# Side-chain changes in a nanobody against a carboxypeptidase regulatory-like domain

The target was a carboxypeptidase regulatory-like domain-containing protein from Pseudomonadota.

Target sequence: MRFPHVSALAGLVTLCAAGMAEAHYPICECHMVEGDTVQCTGGFSDGSKAPGVVLDVIAYDEQVLVKGRLGPDSTLSFPRPAQDFYVLFDAGPGHTVEIEHTAIK

Starting nanobody, numbered sequentially along the chain: QVQLQESGGGLVQAGGSLRLSCAASGNIESVLRMGWYRQAPGKERELVAGITRRGYTNYADSVKGRFTISRDNAKNTVYLQMNSLKPEDTAVYYCAVRSRSASGDRGSERYWGQGTQVTVSS

Predicted complex (target, then binder):
């Protein structure tokens, strides 16, 4: 009875990922477009898109003015609120971005 | 389910200082915008100060230059440093947070504390 040679595979690699916690992070940018309208685009630092990701527009008193999601093109447009507000991009755990209305030009 | 624990209220002389604290605990994945509100007897509740997770702040005009909001994200805690206090600052102070639930959908909800009394005597 012969036993086959078994090559030991080196269990390589796994530790490299542990040190890169910030390599994939959310990006959301909002700017004014025609008609007093805000357009926001969401995504991630690696260039991936964020279709269907939550994008909420929230007044400073925490009233939700728009309860939205990014479209297939990773954008959402909404009329600029008259009140002070912020935009909340929420792609899940550790993947949120808050954009103050003062940064939207 | 998120619980907010406020502390630091009390009685203080005009011109004095107080520091309020509010810690969020419970079923939390992340705490987003945090803020302080106040309600004096016979008045509507008003925003005093807010702070985003990234540290952007806003203040009611009546407290600018006297009050400072800050937060410690590792402790899910928001602070309000109140200096140069006036009798007009007398109110119940509430903390409020917007938080993403650990067991919920994508999205967030607003939670309120029970309030802490601040009384400023002349």
């Amino acid at each position: 009875m012969r036993f086959p040679h078994v090559s030991a595979l080196a269990g390589l690699v796994t530790l490299c990922a542990a040190g890169m916690a910030e390599a994939h992070y959310p990006i959301c940018e909002c700017h004014m477009v025609e008609g007093d309208t805000v357009q926001c685009t969401g995504g991630f630092s690696d260039g991936s898109k964020a279709p269907g990701v939550v994008l909420d527009v929230i007044a400073y008193d925490e009233q939700v003015l728009v309860k939205g999601r990014l479209g297939p093109d990773s954008t959402l447009s909404f009329p600029r609120p008259a009140q002070d507000f912020y935009v909340l991009f929420d792609a899940g755990p550790g993947h949120t971005v808050e954009i103050e209305h003062t940064a939207i030009k | 389910q998120v619980q907010l624990q406020e502390s630091g209220g009390g009685l203080v002389q005009a011109g004095g200082s107080l520091r309020l604290s509010c810690a969020a605990s419970g079923n939390i994945e992340s705490v987003l915008r945090m803020g302080w509100y106040r309600q004096a007897p016979g008045k509507e509740r008003e925003l005093v100060a807010g702070i985003t997770r990234r540290g952007y702040t806003n203040y009611a005009d009546s407290v600018k230059g006297r009050f400072t909001i800050s937060r410690d994200n590792a402790k899910n805690t928001v602070y309000l440093q109140m200096n140069s206090l006036k009798p007009e600052d007398t109110a119940v102070y509430y903390c409020a947070v917007r938080s993403r639930s650990a067991s919920g959908d994508r999205g967030s909800e607003r939670y309120w504390g029970q309030g802490t009394q601040v009384t400023v005597s002349s």

Every structure described here, and every gain, loss or lack of change in binding, was computed rather than measured.

1. The first design changed arginine 100 to tryptophan in the binder's CDR3. The arginine had formed a salt bridge with target Asp90 and rested against Gly92. The predicted effect was negative. No reliable pose emerged, but a bulky, uncharged ring presumably could not replace the charge pairing.

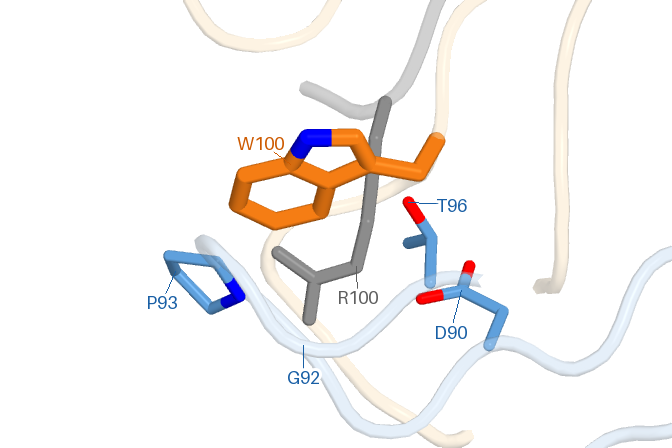
Arginine 100 (gray) to tryptophan (orange), with target Asp90, Gly92, Pro93 and Thr96 (blue). Dashes in these pictures mark polar contacts in a single prediction; the discussion ignores those that don't recur across predictions.

2. Arginine 110 to leucine altered a CDR3 residue that had hydrogen-bonded to the backbone of target Asp61 and leaned on Glu62. Predicted binding was stronger, and the change was carried forward. Leucine kept only the Glu62 contact, suggesting that the hydrogen bond was dispensable, though the contacts do not explain the gain.

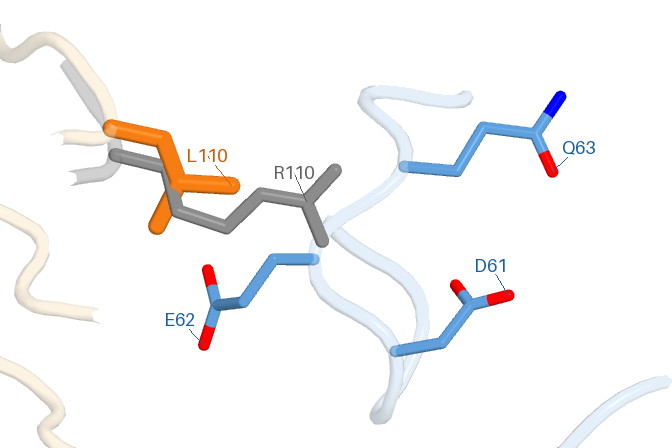
Arginine 110 to leucine, beside target Asp61, Glu62 and Gln63.

3. This design combined leucine 32 to aspartate in CDR1 with arginine 98 to lysine in CDR3. The leucine had touched target Leu88, while the arginine lay against Ile58 and held Glu62 by a salt bridge and a hydrogen bond to its backbone. The pair was predicted to be highly deleterious. The complex could not be modelled with confidence. A charge beside Leu88 may have been costly, but neither change can be blamed alone.

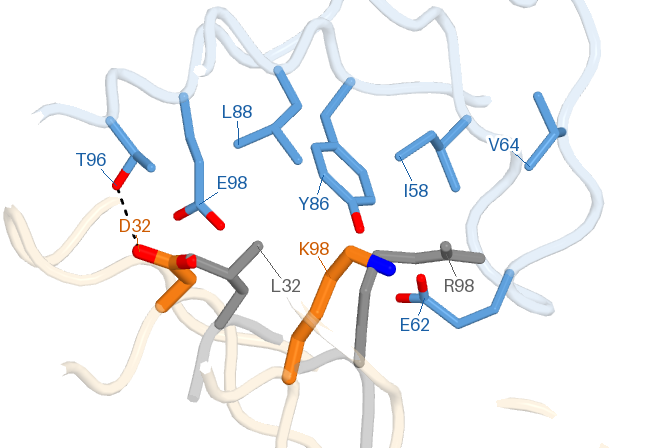
Leucine 32 to aspartate and arginine 98 to lysine, near target Ile58, Glu62 and Leu88.

4. Arginine 98 to threonine shortened the side chain that engaged target Ile58 and Glu62. The change was predicted to be neutral and was not kept. Threonine still touched Glu62, but the binder shifted, and its Arg33 traded a salt bridge with Glu62 for one with Glu100. That rearrangement may have offset the lost contacts.

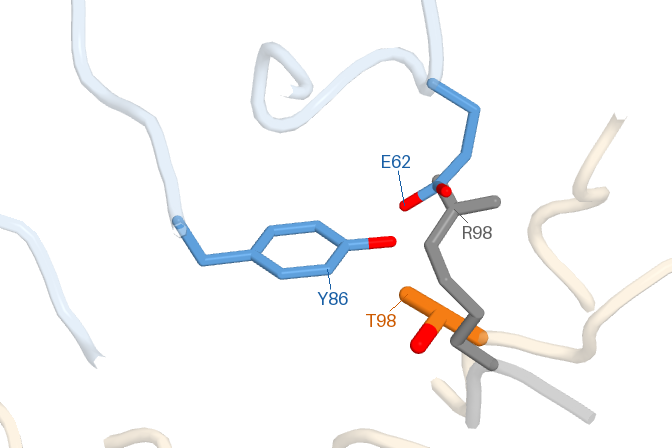
Arginine 98 to threonine, near target Glu62 and Tyr86, with the earlier binder overlaid on the new pose.

5. Next came arginine 106 to leucine in CDR3. The arginine had paired with target Asp56, touched Val54 and Lys67, and hydrogen-bonded to the Gly68 backbone, while sitting near the positive charges of Lys67 and Arg69. Predicted binding was essentially unchanged, so arginine stayed. Leucine only grazed Lys67; relief from repulsion perhaps balanced the lost attractions.

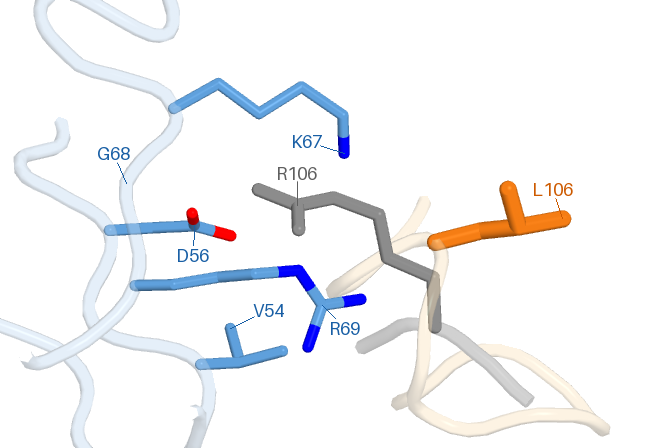
Arginine 106 to leucine, with target Val54, Asp56, Lys67, Gly68 and Arg69.

6. In CDR2, arginine 54 to methionine replaced a residue that only brushed target Glu98. This was predicted to be harmless but was not adopted. Methionine made no lasting contact, consistent with a peripheral position that contributed little.

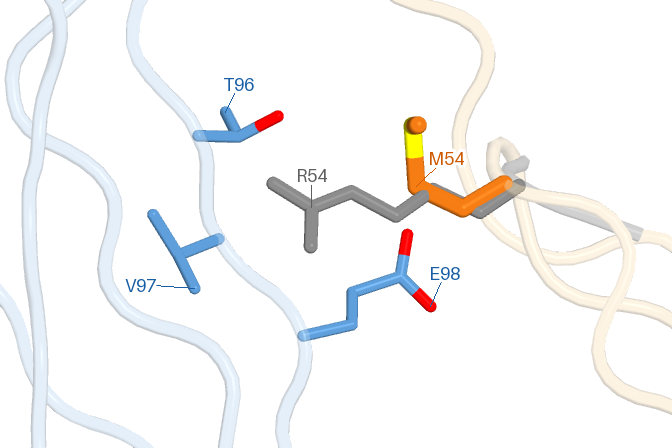
Arginine 54 to methionine, near target Thr96, Val97 and Glu98.

7. Glycine 107 to tryptophan and leucine 110 to lysine were made together in CDR3. The glycine had skimmed target Val54 and Asp90, and the leucine had rested on Glu62. The result was a poorer predicted binder than the best design so far. Lysine still met Glu62, and tryptophan lay against Leu88, Asp90 and Thr96, hydrogen-bonding to Asp90. However, binder Glu29, Tyr37 and Arg100 lost packing contacts, so the new interactions may have come at the expense of existing ones.

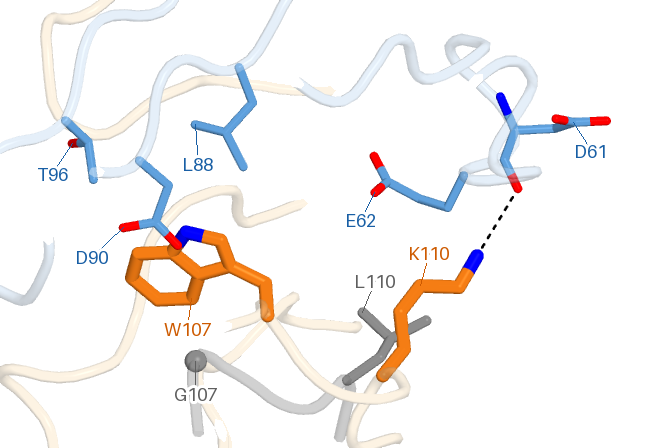
Glycine 107 to tryptophan and leucine 110 to lysine, near target Glu62, Leu88, Asp90 and Thr96, with the earlier binder overlaid on the new pose.

8. Arginine 33 to threonine changed a CDR1 residue that had contacted target Tyr60 and Tyr86 and formed a salt bridge with Glu62. Predicted binding was weaker. Threonine touched Glu62 and hydrogen-bonded to Tyr86, which apparently did not make up for a long, positive side chain on this acidic surface.

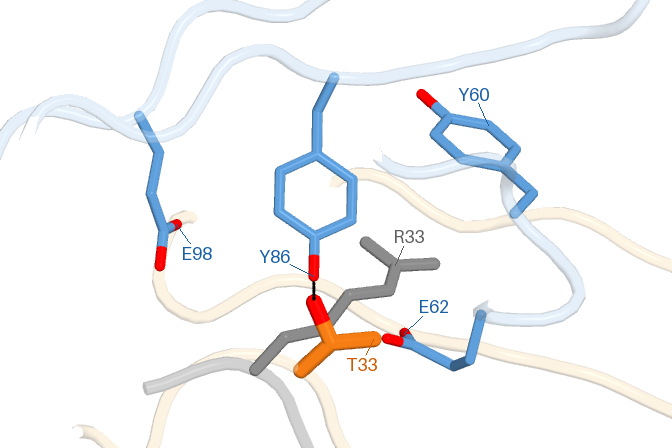
Arginine 33 to threonine, among target Tyr60, Glu62, Tyr86 and Glu98.

9. Arginine 98 to phenylalanine put an aromatic ring where the binder had gripped target Ile58 and Glu62. The change was predicted to be harmful. The ring touched both residues but offered Glu62 no salt bridge or hydrogen bond. That loss probably outweighed the new salt bridges from binder Arg53 to target Glu98 and binder Arg100 to target Asp56.

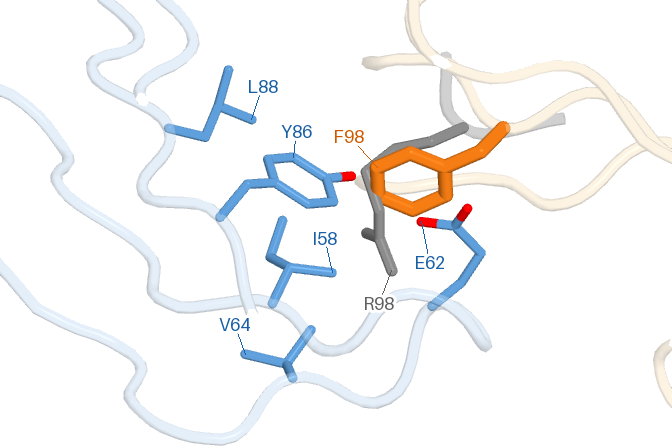
Arginine 98 to phenylalanine, with target Ile58, Glu62, Val64, Tyr86 and Leu88.

10. Serine 108 to threonine added a methyl group to a CDR3 residue in glancing contact with target Leu88 and Asp90. The predicted effect was negligible, and serine was retained. Threonine made the same light contacts, suggesting room for a small neutral residue, although binder Arg100 stopped packing against Asp90.

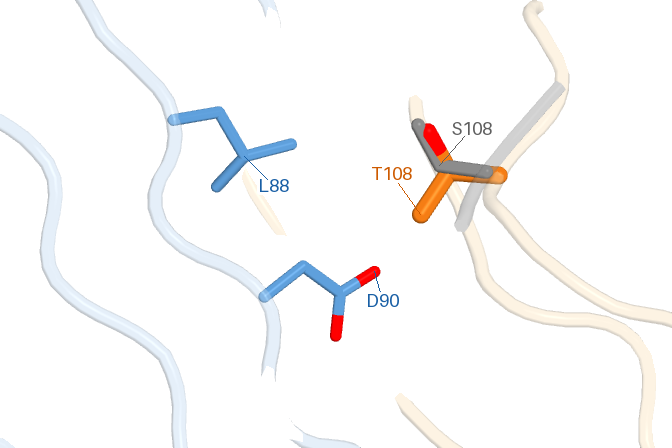
Serine 108 to threonine, beside target Leu88 and Asp90.

11. Arginine 33 to leucine revisited the binder residue that lay against target Tyr60 and Tyr86 and paired with Glu62. This design was a far poorer predicted binder. It gave no trustworthy pose to inspect. Leucine has neither arginine's charge nor threonine's hydroxyl, which could explain why it fared worse than either.

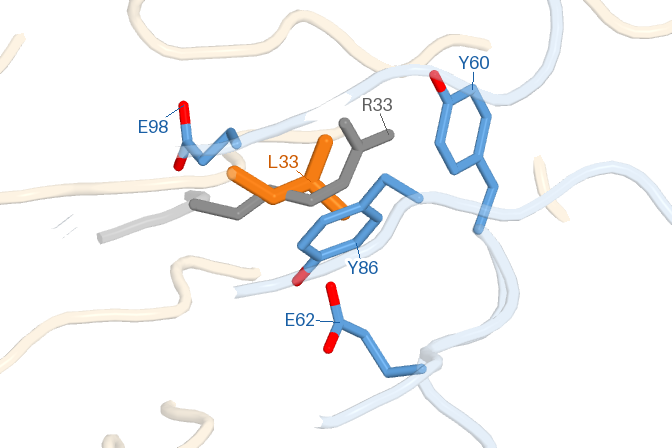
Arginine 33 to leucine, among target Tyr60, Glu62, Tyr86 and Glu98.

12. With arginine 98 to asparagine, a short amide replaced the side chain spanning target Ile58 and Glu62. The predicted effect was strongly negative, and the binder's placement was uncertain. Losing the salt bridge likely mattered, perhaps because asparagine did not support the compensating shift seen with threonine.

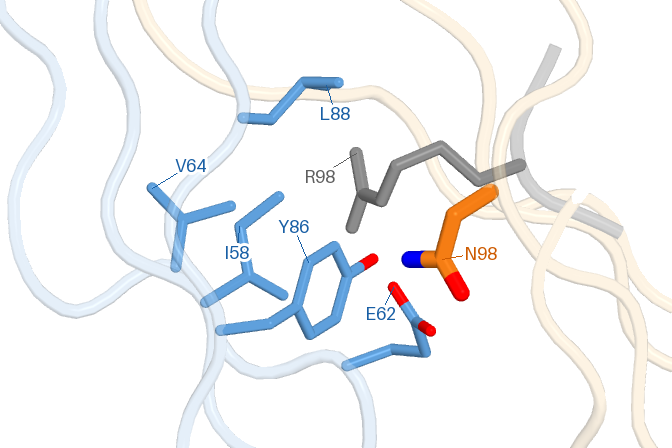
Arginine 98 to asparagine, overlaid on the earlier pose, near target Ile58, Glu62 and Tyr86.

13. In CDR2, asparagine 58 to histidine changed a residue that sat against target Tyr60. Predicted binding was much stronger, and histidine joined Leu110 in the best design so far. It too contacted Tyr60, where its ring may fit the aromatic surface better. Rearrangements may also have helped: binder Arg33 left Tyr60 and its Glu62 salt bridge to pair with target Glu98 and Glu100, and binder Arg100 reached Thr96.

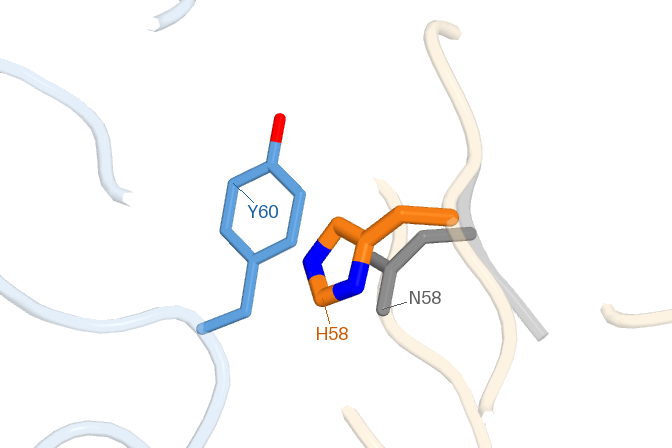
Asparagine 58 to histidine, beside target Tyr60.

14. Threonine 52 to isoleucine enlarged a CDR2 residue that scarcely reached target Glu98 and Glu100. It was predicted to be very harmful. Isoleucine pressed against both glutamates, while binder Arg33 lost its salt bridges to them and returned to Glu62. Nonpolar bulk probably displaced a more suitable partner for these acids.

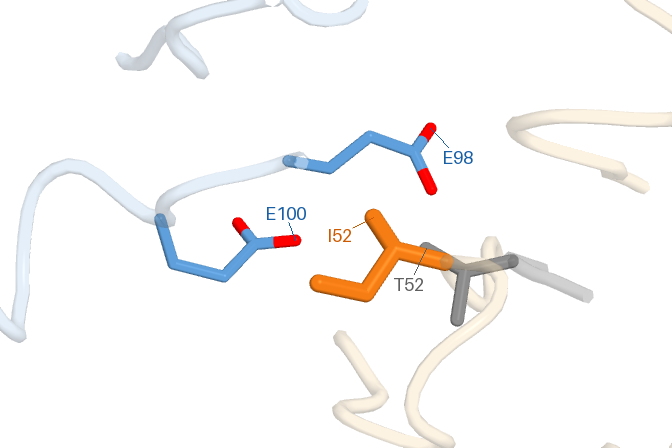
Threonine 52 to isoleucine, beside target Glu98 and Glu100.

15. Arginine 100 to methionine removed the charge from a binder residue that paired with target Asp90 and lay along Gly92, Pro93 and Thr96. Predicted binding weakened. Methionine preserved the packing without the salt bridge, pointing to charge as the missing ingredient, as with tryptophan. Binder Tyr37 also lost its hydrogen bond to the target's Tyr60 backbone.

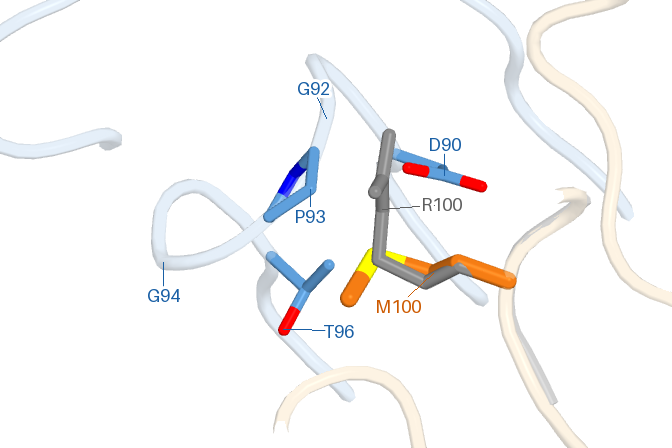
Arginine 100 to methionine, with target Asp90, Gly92, Pro93 and Thr96.

16. Arginine 98 to alanine cut the side chain contacting target Ile58 and Glu62 down to a methyl group. A much poorer predicted binder resulted. Alanine merely touched Glu62, and binder Arg33 took up a salt bridge there while giving up Glu98. Binder Tyr37 and Asp105 lost contacts too, suggesting that Arg98 had helped hold the wider interface in place.

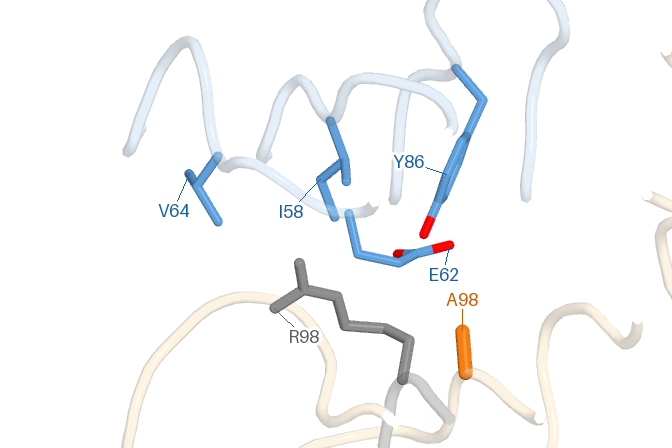
Arginine 98 to alanine, with target Ile58, Glu62, Val64 and Tyr86.

17. Serine 108 to aspartate introduced a negative charge where the binder now lightly touched target Asp56, Ile58 and Leu88. The change was predicted to be severely deleterious. Aspartate found no stable partner, and binder Arg33 lost its salt bridges to Glu98 and Glu100. Since threonine had been tolerated earlier, repulsion from nearby target acids is a plausible cause.

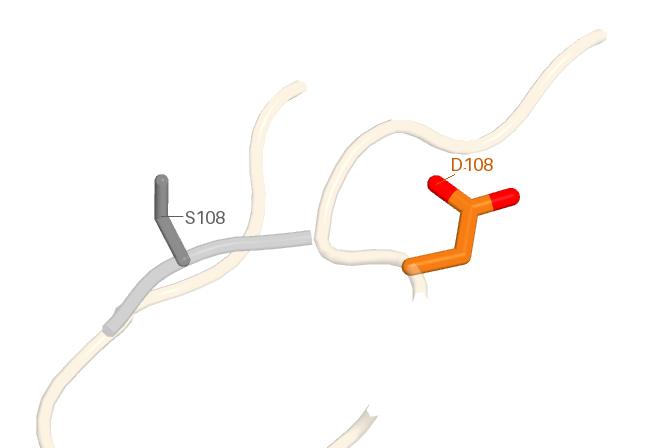
Serine 108 to aspartate, with the earlier binder overlaid on the new pose.

18. This design paired threonine 52 to serine with arginine 106 to glutamate. The threonine had grazed target Glu98 and Glu100, and the arginine by now made only a backbone hydrogen bond to Lys67. Together they were predicted to be beneficial, and both were kept. The contacts stayed the same and do not explain the gain. Glutamate may suit the positive patch around target Lys67 and Arg69, but neither change was tested alone.

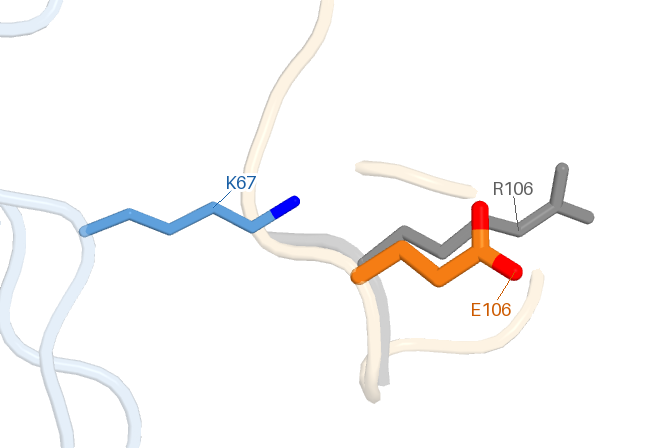
Arginine 106 to glutamate, beside target Lys67.

19. Arginine 53 to glutamine in CDR2 accompanied glycine 107 to leucine in CDR3. The arginine had faintly contacted target Glu98, as had the glycine Val54, Asp56 and Asp90. Predicted binding roughly matched the best design so far, and neither change was kept. Glutamine hydrogen-bonded to Thr96 and leucine met Lys67, but binder Glu106 lost its backbone bond to Lys67, so gains and losses may have cancelled.

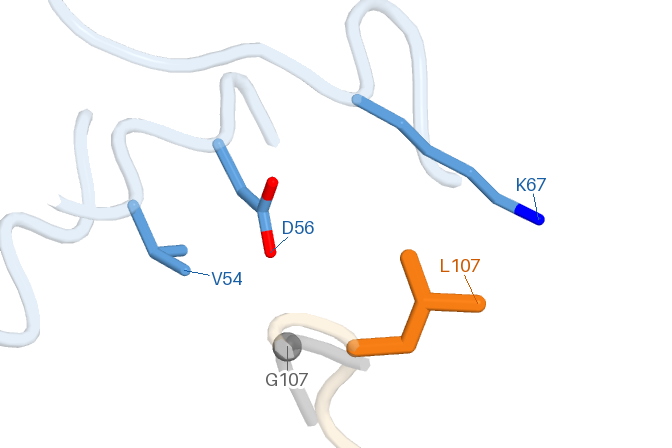
Glycine 107 to leucine, near target Val54, Asp56 and Lys67.

The best design overall was design 18, a far better predicted binder than the starting nanobody, with a confidently modelled interface. It carried threonine 52 to serine, asparagine 58 to histidine, arginine 106 to glutamate and arginine 110 to leucine.

Final sequence: QVQLQESGGGLVQAGGSLRLSCAASGNIESVLRMGWYRQAPGKERELVAGISRRGYTHYADSVKGRFTISRDNAKNTVYLQMNSLKPEDTAVYYCAVRSRSASGDEGSELYWGQGTQVTVSS

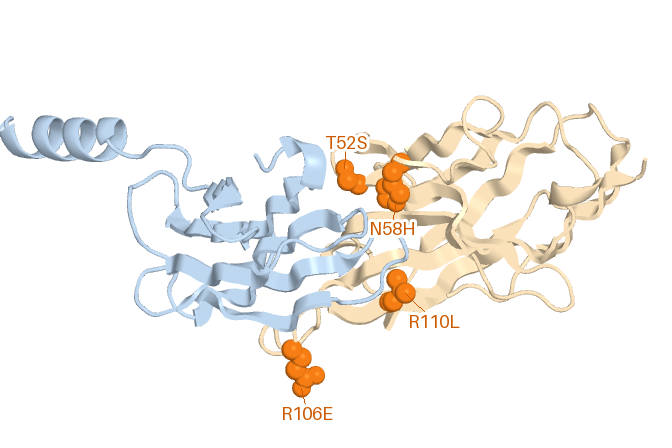
The whole final complex, with the target pale blue, the binder pale orange and side chains that differ from the start as orange spheres.

Against this target, the predictions favored arginines that reach specific acids: binder Arg33 with target Glu98 and Glu100, binder Arg98 with Glu62, and binder Arg100 with Asp90. Every replacement of these weakened predicted binding except threonine at 98, which came with a shifted pose. Positive charge was not needed everywhere, however. Leucine was preferred at binder position 110, and glutamate at 106 was favored together with serine at 52.

Around the salt bridges, the predictions favored histidine at binder position 58 against target Tyr60. In the final model, binder Leu32, Tyr37, Leu47 and Tyr56 supplied further packing, and the backbone of binder residues 105 and 106 bonded to target Arg69 and Lys67. Small, uncharged polar side chains suited binder positions 52 and 108. The predictions argued against nonpolar bulk at 52, negative charge at 108, and adding contacts at the cost of the arginine salt bridges.